# Side-chain swaps in a minibinder against Regulator of nucleoside diphosphate kinase

The target is Regulator of nucleoside diphosphate kinase.

Target sequence: MPPSILVSSHDLARLEAMLESSALNNHPAAAALADELGRARVVPPDQIPGDVVTMHSRIECEDELHGERHTLTLVYPHEADVQHSRISVLAPVGTALLGLSVGQSIDWRAPGGRDLRLRVTAVHDQPEAAGDFRR

Starting binder sequence: SSAEKLIKKAEEVIESSEKQLKKIFKENKDDKKEAKKKAKELFKKTKKELDKIEKKAKKVTNDKEIQLKLKYLIHVYLQAMQFLIKFLAN

Predicted complex (target, then binder):
């Protein structure tokens, strides 16, 4: 069986509170994220491994089909900034990357019907690794 | 309401954008550089249209929940498009 994603208890609490907002009622992206969180293993923030994608982590990933590399930061929707690669966790690629470890891959369905396969190659600036359990 | 009409308009712009993107990929399946160029042009057009809708919503309503719903809808889509474009041929 594929391994469950890992989510800190801090991130889970914030993500669940966000998903209960009426602003996200009936939003397909919210449903997709809720499904992903339903599969998560929850750990305290001080126990999350340093190579796991958490909220506010800066990550490198690679498209396994084309070998192209990308850097992005996973953020809450109000922090999203398209020009600076701050990707909302509600964006399908953000939902797919949350809780993965370095070396893991996920399939992503892009707009226009393309399927891609992304591999996490590095996690940088993970708040938990720096002892920041409240960001 | 006026705010609900703007949400529907944003949904229509997104739907139209996805249809145009699918057409770009179909018509340029053998020319990845052209597909990327056209997708970038579509992104700029789509962003301009969605930014206008978001700006107008701020003028017609002070309901922050409606403004946030519209922001989520627009930004989720635009980031997905931008990220996809990065995976198209260099």
């Amino acid at each position: 069986m594929p391994p469950s994603i890992l989510v800190s208890s801090h991130d889970l609490a914030r993500l669940e509170a966000m998903l209960e907002s009426s602003a996200l009622n009936n939003h397909p992206a919210a449903a997709a994220l809720a499904d992903e969180l339903g599969r998560a293993r929850v750990v305290p923030p001080d126990q999350i491994p340093g190579d796991v994608v958490t909220m506010h982590s800066r990550i490198e990933c690679e498209d396994e089909l084309h070998g192209e590399r990308h850097t992005l930061t996973l953020v809450y929707p109000h922090e999203a900034d398209v020009q600076h690669s701050r990707i909302s966790v509600l964006a399908p690629v953000g939902t797919a990357l949350l809780g993965l470890s370095v070396g893991q891959s996920i399939d992503w369905r892009a707009p226009g019907g393309r399927d891609l396969r992304l591999r996490v190659t590095a996690v940088h600036d993970q708040p938990e690794a720096a002892g920041d359990f409240r960001r | 309401s006026s705010a609900e009409k703007l949400i529907k308009k944003a949904e229509e712009v997104i739907e139209s954008s996805e249809k145009q993107l699918k057409k770009i990929f179909k018509e340029n399946k053998d020319d990845k550089k052209e597909a990327k160029k056209k997708a970038k042009e579509l992104f700029k057009k789509t962003k301009k249209e969605l930014d206008k809708i978001e700006k107008k919503a701020k003028k017609v309503t002070n309901d922050k929940e409606i403004q946030l719903k519209l922001k989520y809808l627009i930004h989720v889509y635009l980031q997905a498009m931008q990220f996809l474009i990065k995976f198209l041929a260099n």

All structures and binding outcomes here are computed predictions, not laboratory measurements.

## K22S/L73Y/L88R

Problem. Would K22S/L73Y/L88R strengthen the starting binder's grip on the target?

Solution. No, predicted binding stays roughly where it was. Before the swaps, binder L88, in the terminal loop, rests against target R114, while binder K22 and L73 only graze the target. The variant cannot be placed reliably, so contacts cannot explain the result. The starting binder remains the working design.

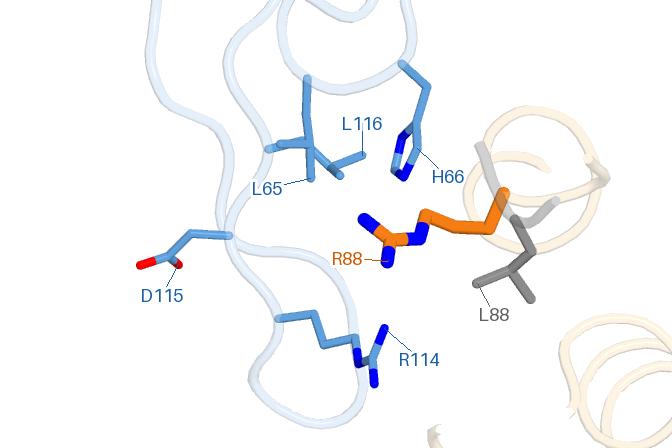
Binder swap L88R near target R114 and L116, with the old side chain gray, the new one orange and target residues blue. Throughout, dashed lines are the polar contacts of just the one model drawn; the text counts only contacts that most of the models share.

## E65D/Q79E

Problem. Imagine a variant differing from the working design only by E65D/Q79E. How would its affinity compare?

Solution. Predicted affinity is comparable, and the pair is set aside. On binder helix 3, the shorter D65 keeps a hydrogen bond to target S22 but stops packing against S22 and A23. Binder E79 still meets target V82, but lacks the glutamine's contact with target I87 and its hydrogen bonds to the R86 and S88 backbone. Why these losses cost so little is unclear.

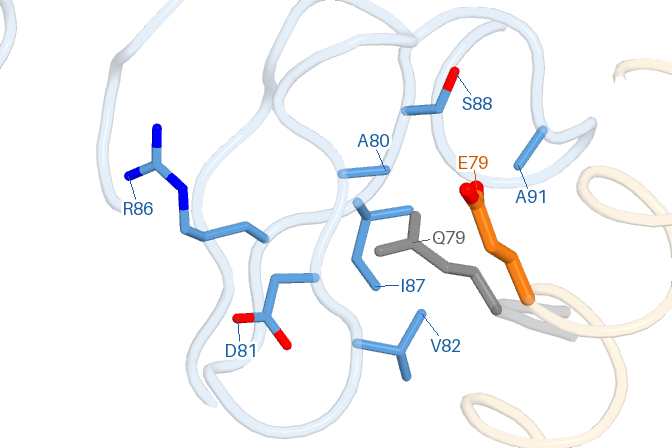
Binder swap Q79E beside target V82, R86, I87 and S88.

## V76Y/N90R

Problem. How does V76Y/N90R alter the way the binder recognises the target?

Solution. Predicted recognition is essentially unchanged, and neither swap is kept. Binder V76, on helix 3, lies against target L90 and A91, and the binder's terminal N90 brushes target E68. The variant's placement is too uncertain to say what the larger side chains do.

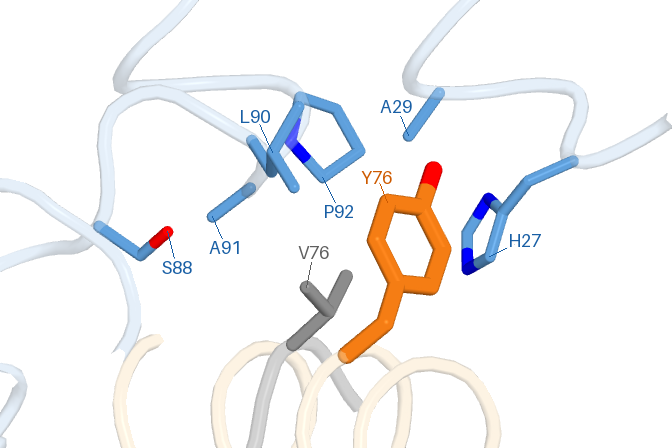
Binder swap V76Y near target L90, A91 and P92.

## F43Q/F87N

Problem. Would F43Q/F87N tighten the binder's hold?

Solution. No, the modelled hold is about the same, so the working design stands. On binder helix 2, Q43 gives up the phenylalanine's contact with target V82. On helix 3, binder F87 lies against target D63, H70, L116 and L118; asparagine loses L118 but hydrogen-bonds to D63 and H70. Polar gains may offset lost packing.

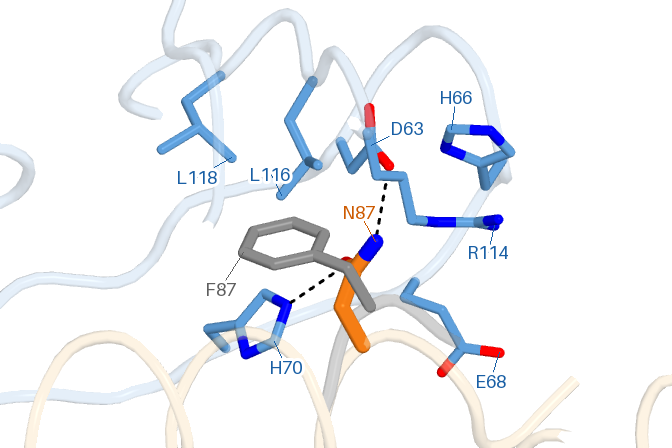
Binder swap F87N among target D63, H70, L116 and L118.

## Y72V/K86R

Problem. Suppose only Y72V/K86R separates a variant from the working design. How would their affinities compare?

Solution. Computed affinities are similar, and the swaps are dropped. On helix 3, binder Y72 covers target L24, P77 and L90, while binder K86 touches target H70 and hydrogen-bonds to S85. No dependable arrangement emerges for the variant, so this does not show that those contacts are dispensable.

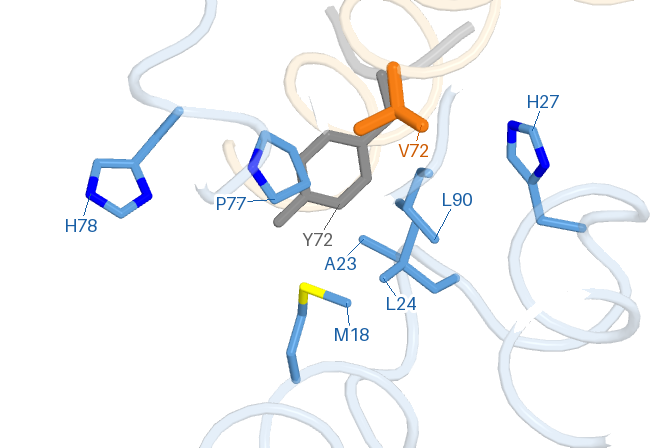
Binder swap Y72V near target L24, P77 and L90.

## K86D/F87I

Problem. What does K86D/F87I do to recognition of the target?

Solution. Modelled recognition hardly moves, and neither swap is retained. Binder D86 loses the lysine's hydrogen bond to target S85 and only skims H70. Binder I87 keeps the phenylalanine's contacts with target D63, H70 and L116, trading L118 for W108. This patch seems to accept a nonpolar side chain without a ring.

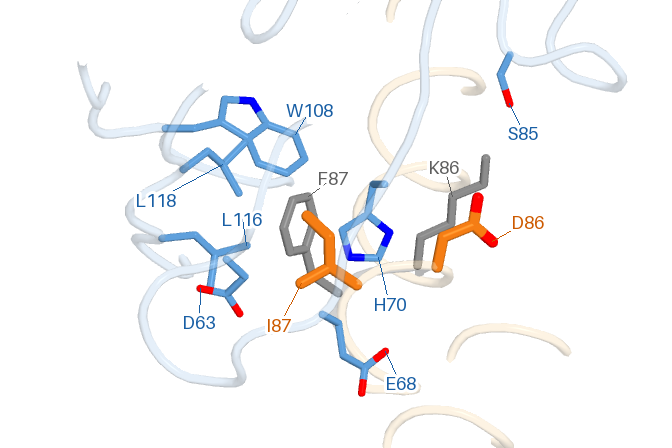
Binder swaps F87I and K86D near target H70, S85, W108 and L116.

## A35M/A80D

Problem. Would A35M/A80D strengthen the binder's grip?

Solution. Yes, predicted binding is far stronger, and this becomes the working design. On helix 3, binder A80 touches only target P111. Aspartate adds packing against target P92 and W108, and hydrogen bonds to W108 and the V93 backbone. A carboxylate suits such indole and backbone NH donors. Binder E18 and K22 also gain contacts with target G112.

On helix 2, binder M35 merely grazes target R114, where alanine has no steady contact. D80 is therefore the likelier cause, though it is not tested alone.

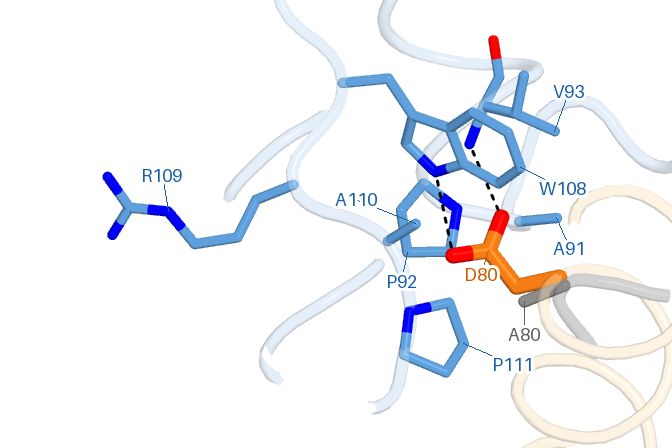
Binder swap A80D among target P92, V93, W108 and P111.

## D80V/L88R

Problem. Imagine the working design with only D80V/L88R added. How would its affinity compare?

Solution. Predicted affinity is far lower, and the variant is discarded. It has no trustworthy bound structure, but valine cannot make binder D80's hydrogen bonds to target V93 and W108. Arginine at binder position 88 could also repel target R114, which the leucine touches. Since L88R appears earlier in a neutral variant, suspicion falls mainly on D80V.

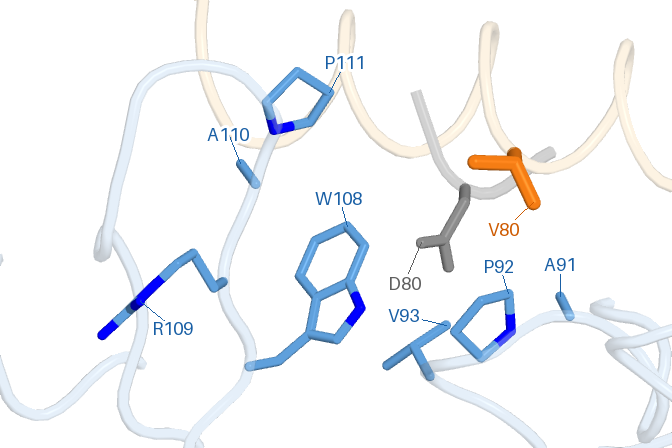
Binder swap D80V near target V93, W108 and P111.

## E65D/Q79E with A35M/A80D in place

Problem. How does E65D/Q79E alter recognition in the present working design?

Solution. Predicted recognition improves, and both swaps carry forward. Binder D65 again sheds packing but keeps its hydrogen bond to target S22. This time binder E79 preserves the glutamine's bond to the target S88 backbone along with the V82 contact, and binder F83 gains target I87. Perhaps D80 seats helix 3 so that this previously neutral pair now fits.

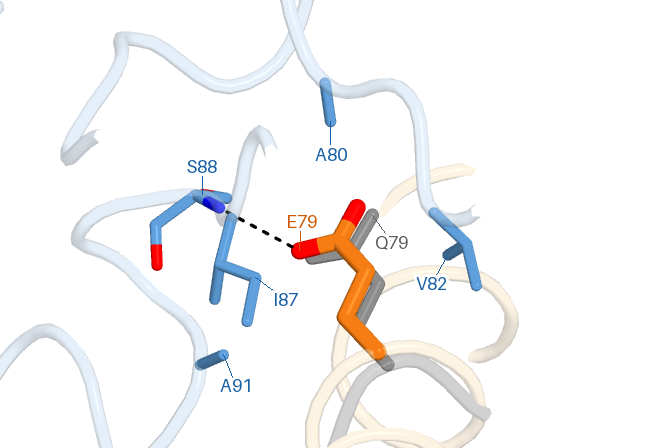
Binder swap Q79E beside target V82, I87 and S88.

## D80T/L88F/N90D

Problem. Would D80T/L88F/N90D give the binder a firmer hold?

Solution. No, the computed hold is far weaker, and the swaps are rejected. With no reliable placement, the fate of binder L88's contact with target R114, and of N90's light touch on target E68, is unknown. Threonine can hydrogen-bond but lacks aspartate's charge and reach, so losing binder D80's bonds is a plausible cause.

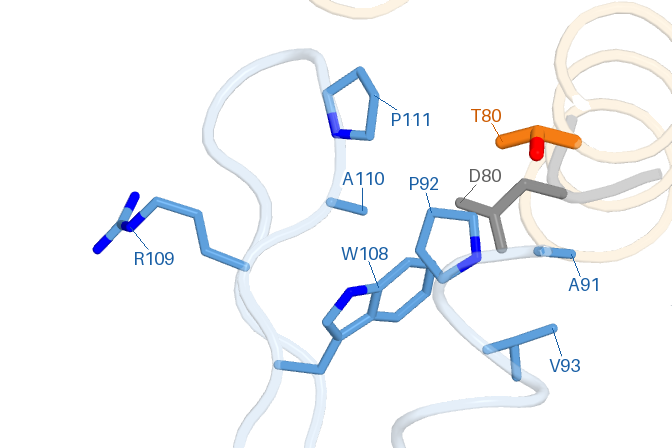
Binder swap D80T near target P92, V93 and W108.

## F25G/Y72L/V76L

Problem. Picture a variant differing only by F25G/Y72L/V76L. How would its affinity compare with the working design's?

Solution. Expected affinity is far lower, so nothing is kept. Glycine removes binder F25's packing against target G112 and R114, and may loosen helix 1. Binder L72 retains target L24 but loses the tyrosine's contacts with A23, P77 and L90. Binder L76, like valine, meets target L90 and A91. The two missing rings are the likeliest explanation.

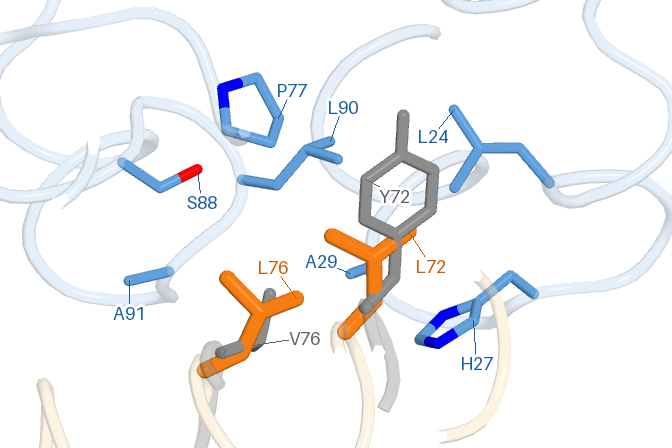
Binder swaps Y72L and V76L near target L24, P77, L90 and A91.

## L21Y/F25D/Q82L

Problem. How does L21Y/F25D/Q82L change recognition of the target?

Solution. Modelled recognition worsens sharply, and the working design stays. On helix 1, binder Y21 only skims target P111 and G112, where leucine sits snugly, and binder D25 trades the ring's packing for a salt bridge with target R114. Binder E18 and K22 lose their holds on target G112, while binder position 82 still meets target V82. The salt bridge apparently cannot make up for a poorer fit along the target loop.

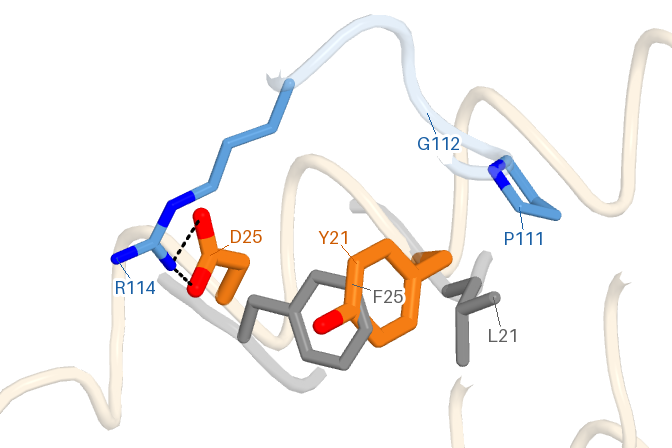
Binder swaps F25D and L21Y beside target P111, G112 and R114.

## E18D/V76P/Q82H

Problem. Would E18D/V76P/Q82H strengthen how the binder grips the target?

Solution. Yes, predicted binding strengthens, and all three swaps join the working design. On helix 1, binder D18 keeps a hydrogen bond to the target G112 backbone but leaves P111. On helix 3, binder P76 inherits the contacts with target L90 and A91, and binder H82 that with target V82. Binder E79 gains target I87. These modest shifts do not clearly explain the gain, especially as proline usually strains a helix.

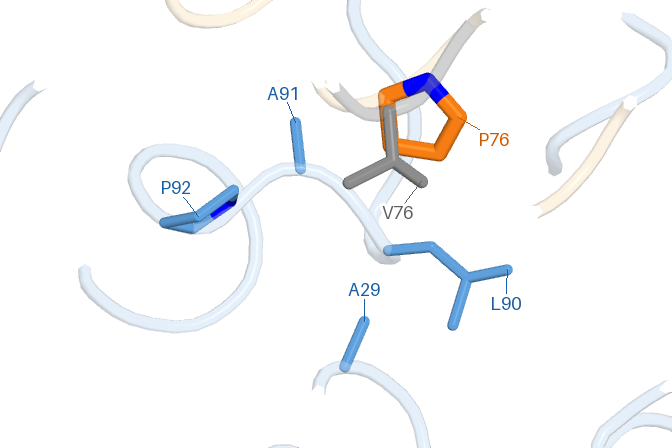
Binder swap V76P near target L90, A91 and P92.

## K69W/F87Y

Problem. Imagine changing the working design only by K69W/F87Y. How would affinity compare?

Solution. Predicted affinity is roughly unchanged, and the pair is left out. On helix 3, binder W69 leaves the lysine's partner, target A23, for N26, H27 and P28. Binder Y87 adds a hydrogen bond to the target C61 backbone and touches E68, but loses E62 and W108. Gains and losses may cancel.

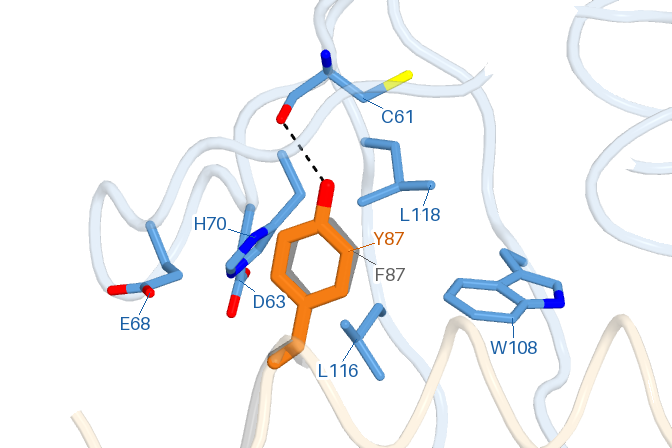
Binder swap F87Y among target C61, D63, H70 and W108.

## E27D/K69R

Problem. How does E27D/K69R affect recognition?

Solution. Computed recognition is about the same, and neither swap is adopted. Binder position 27, on helix 1, has no lasting target contact with either acid. Binder R69 rests on target A23 as lysine does. Preserved charges and contacts fit the neutral result.

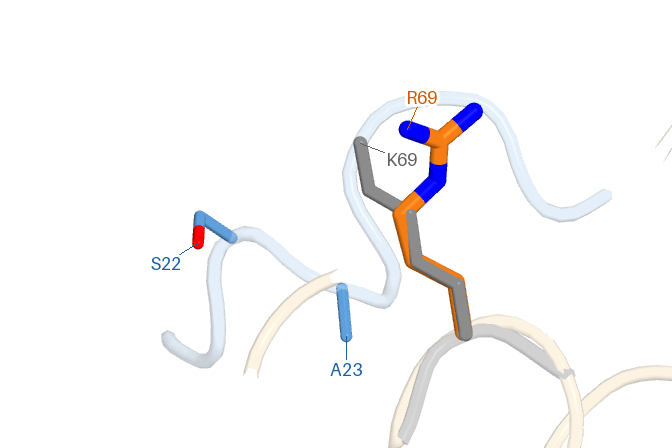
Binder swap K69R beside target S22 and A23.

## P76D/N90S

Problem. Would P76D/N90S tighten the grip?

Solution. No, the predicted grip weakens, and the swaps are dropped. Binder D76 still lies against target L90 and A91, but puts a charge on that nonpolar surface, probably paying to shed water. Binder S90 forms a backbone hydrogen bond to target E68, which asparagine only brushes, while binder Y72 loses target A23.

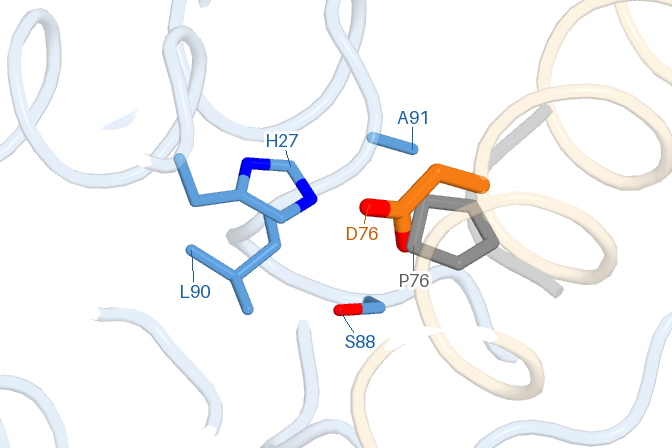
Binder swap P76D near target S88, L90 and A91.

## K32P/K69R

Problem. Suppose a variant differs only by K32P/K69R. How would its affinity compare with the working design's?

Solution. Modelled affinity is comparable, so the working design is unchanged. On helix 2, proline removes binder K32's faint contact with target H66, and binder R69 again takes over the contact with target A23. Neither swap appears to disturb anything important.

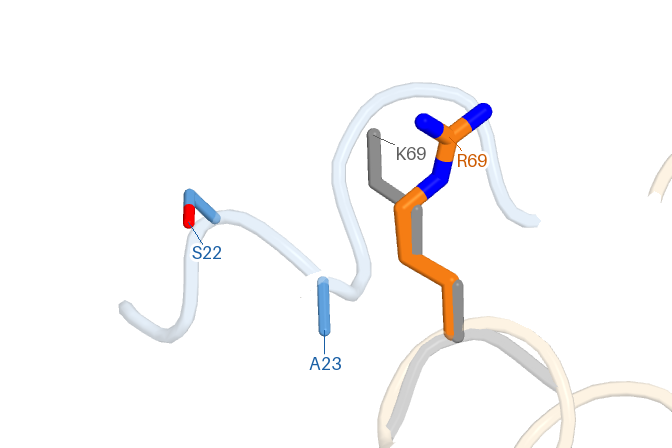
Binder swap K69R with target S22 and A23.

## D18L/E79D

Problem. How does D18L/E79D alter the way the binder recognises the target?

Solution. Predicted recognition is far worse, and the variant is rejected. Binder L18 touches target P111 but cannot make the aspartate's hydrogen bond to the G112 backbone. The shorter binder D79 keeps target I87 and the S88 backbone bond but no longer reaches V82. Binder M81 also loses target P111, although binder F43 gains target V82. Either swap could be responsible.

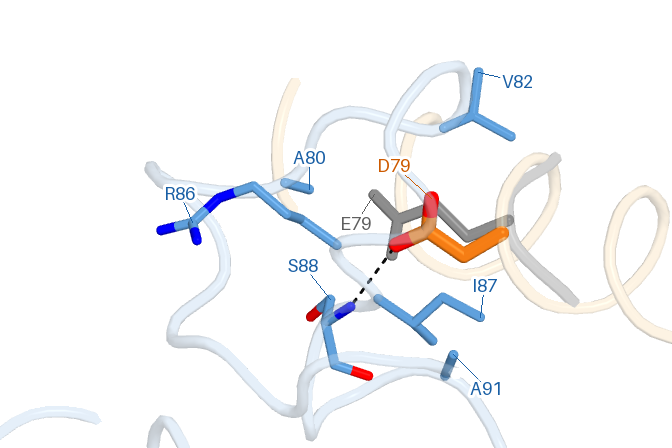
Binder swap E79D near target V82, I87 and S88.

## The final design: E18D/A35M/E65D/V76P/Q79E/A80D/Q82H

The best design overall has a confidently modelled interface and is predicted to bind far better than the start.

Final sequence: SSAEKLIKKAEEVIESSDKQLKKIFKENKDDKKEMKKKAKELFKKTKKELDKIEKKAKKVTNDKDIQLKLKYLIHPYLEDMHFLIKFLAN

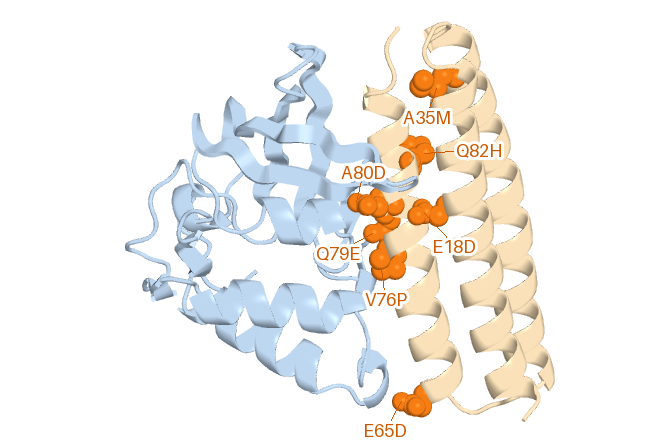
The whole final complex, with the target pale blue, the binder pale orange and side chains that differ from the start as orange spheres.

## What this target wants from a binder

Above all, the predictions favor aspartate at binder position 80, hydrogen-bonding to target W108 and the V93 backbone. They also favor an acid at binder position 18 for the target G112 backbone and, once M35 and D80 are present, the binder pair D65 and E79 for target S22 and S88.

Around these bonds, the favored design supplies nonpolar packing: binder L21 and F25 along target P111, G112 and R114; binder Y72 and P76 around target L90; and binder F83, L84 and F87 around target W108. Binder H82 meets target V82, while binder positions 69, 86 and 87 appear tolerant of change.

The predictions disfavor replacing binder D80, stripping the rings from positions 25 and 72, putting an acid at 76, or combining a nonpolar residue at 18 with a shorter acid at 79. Because every variant carries several swaps, each single-position preference remains an inference.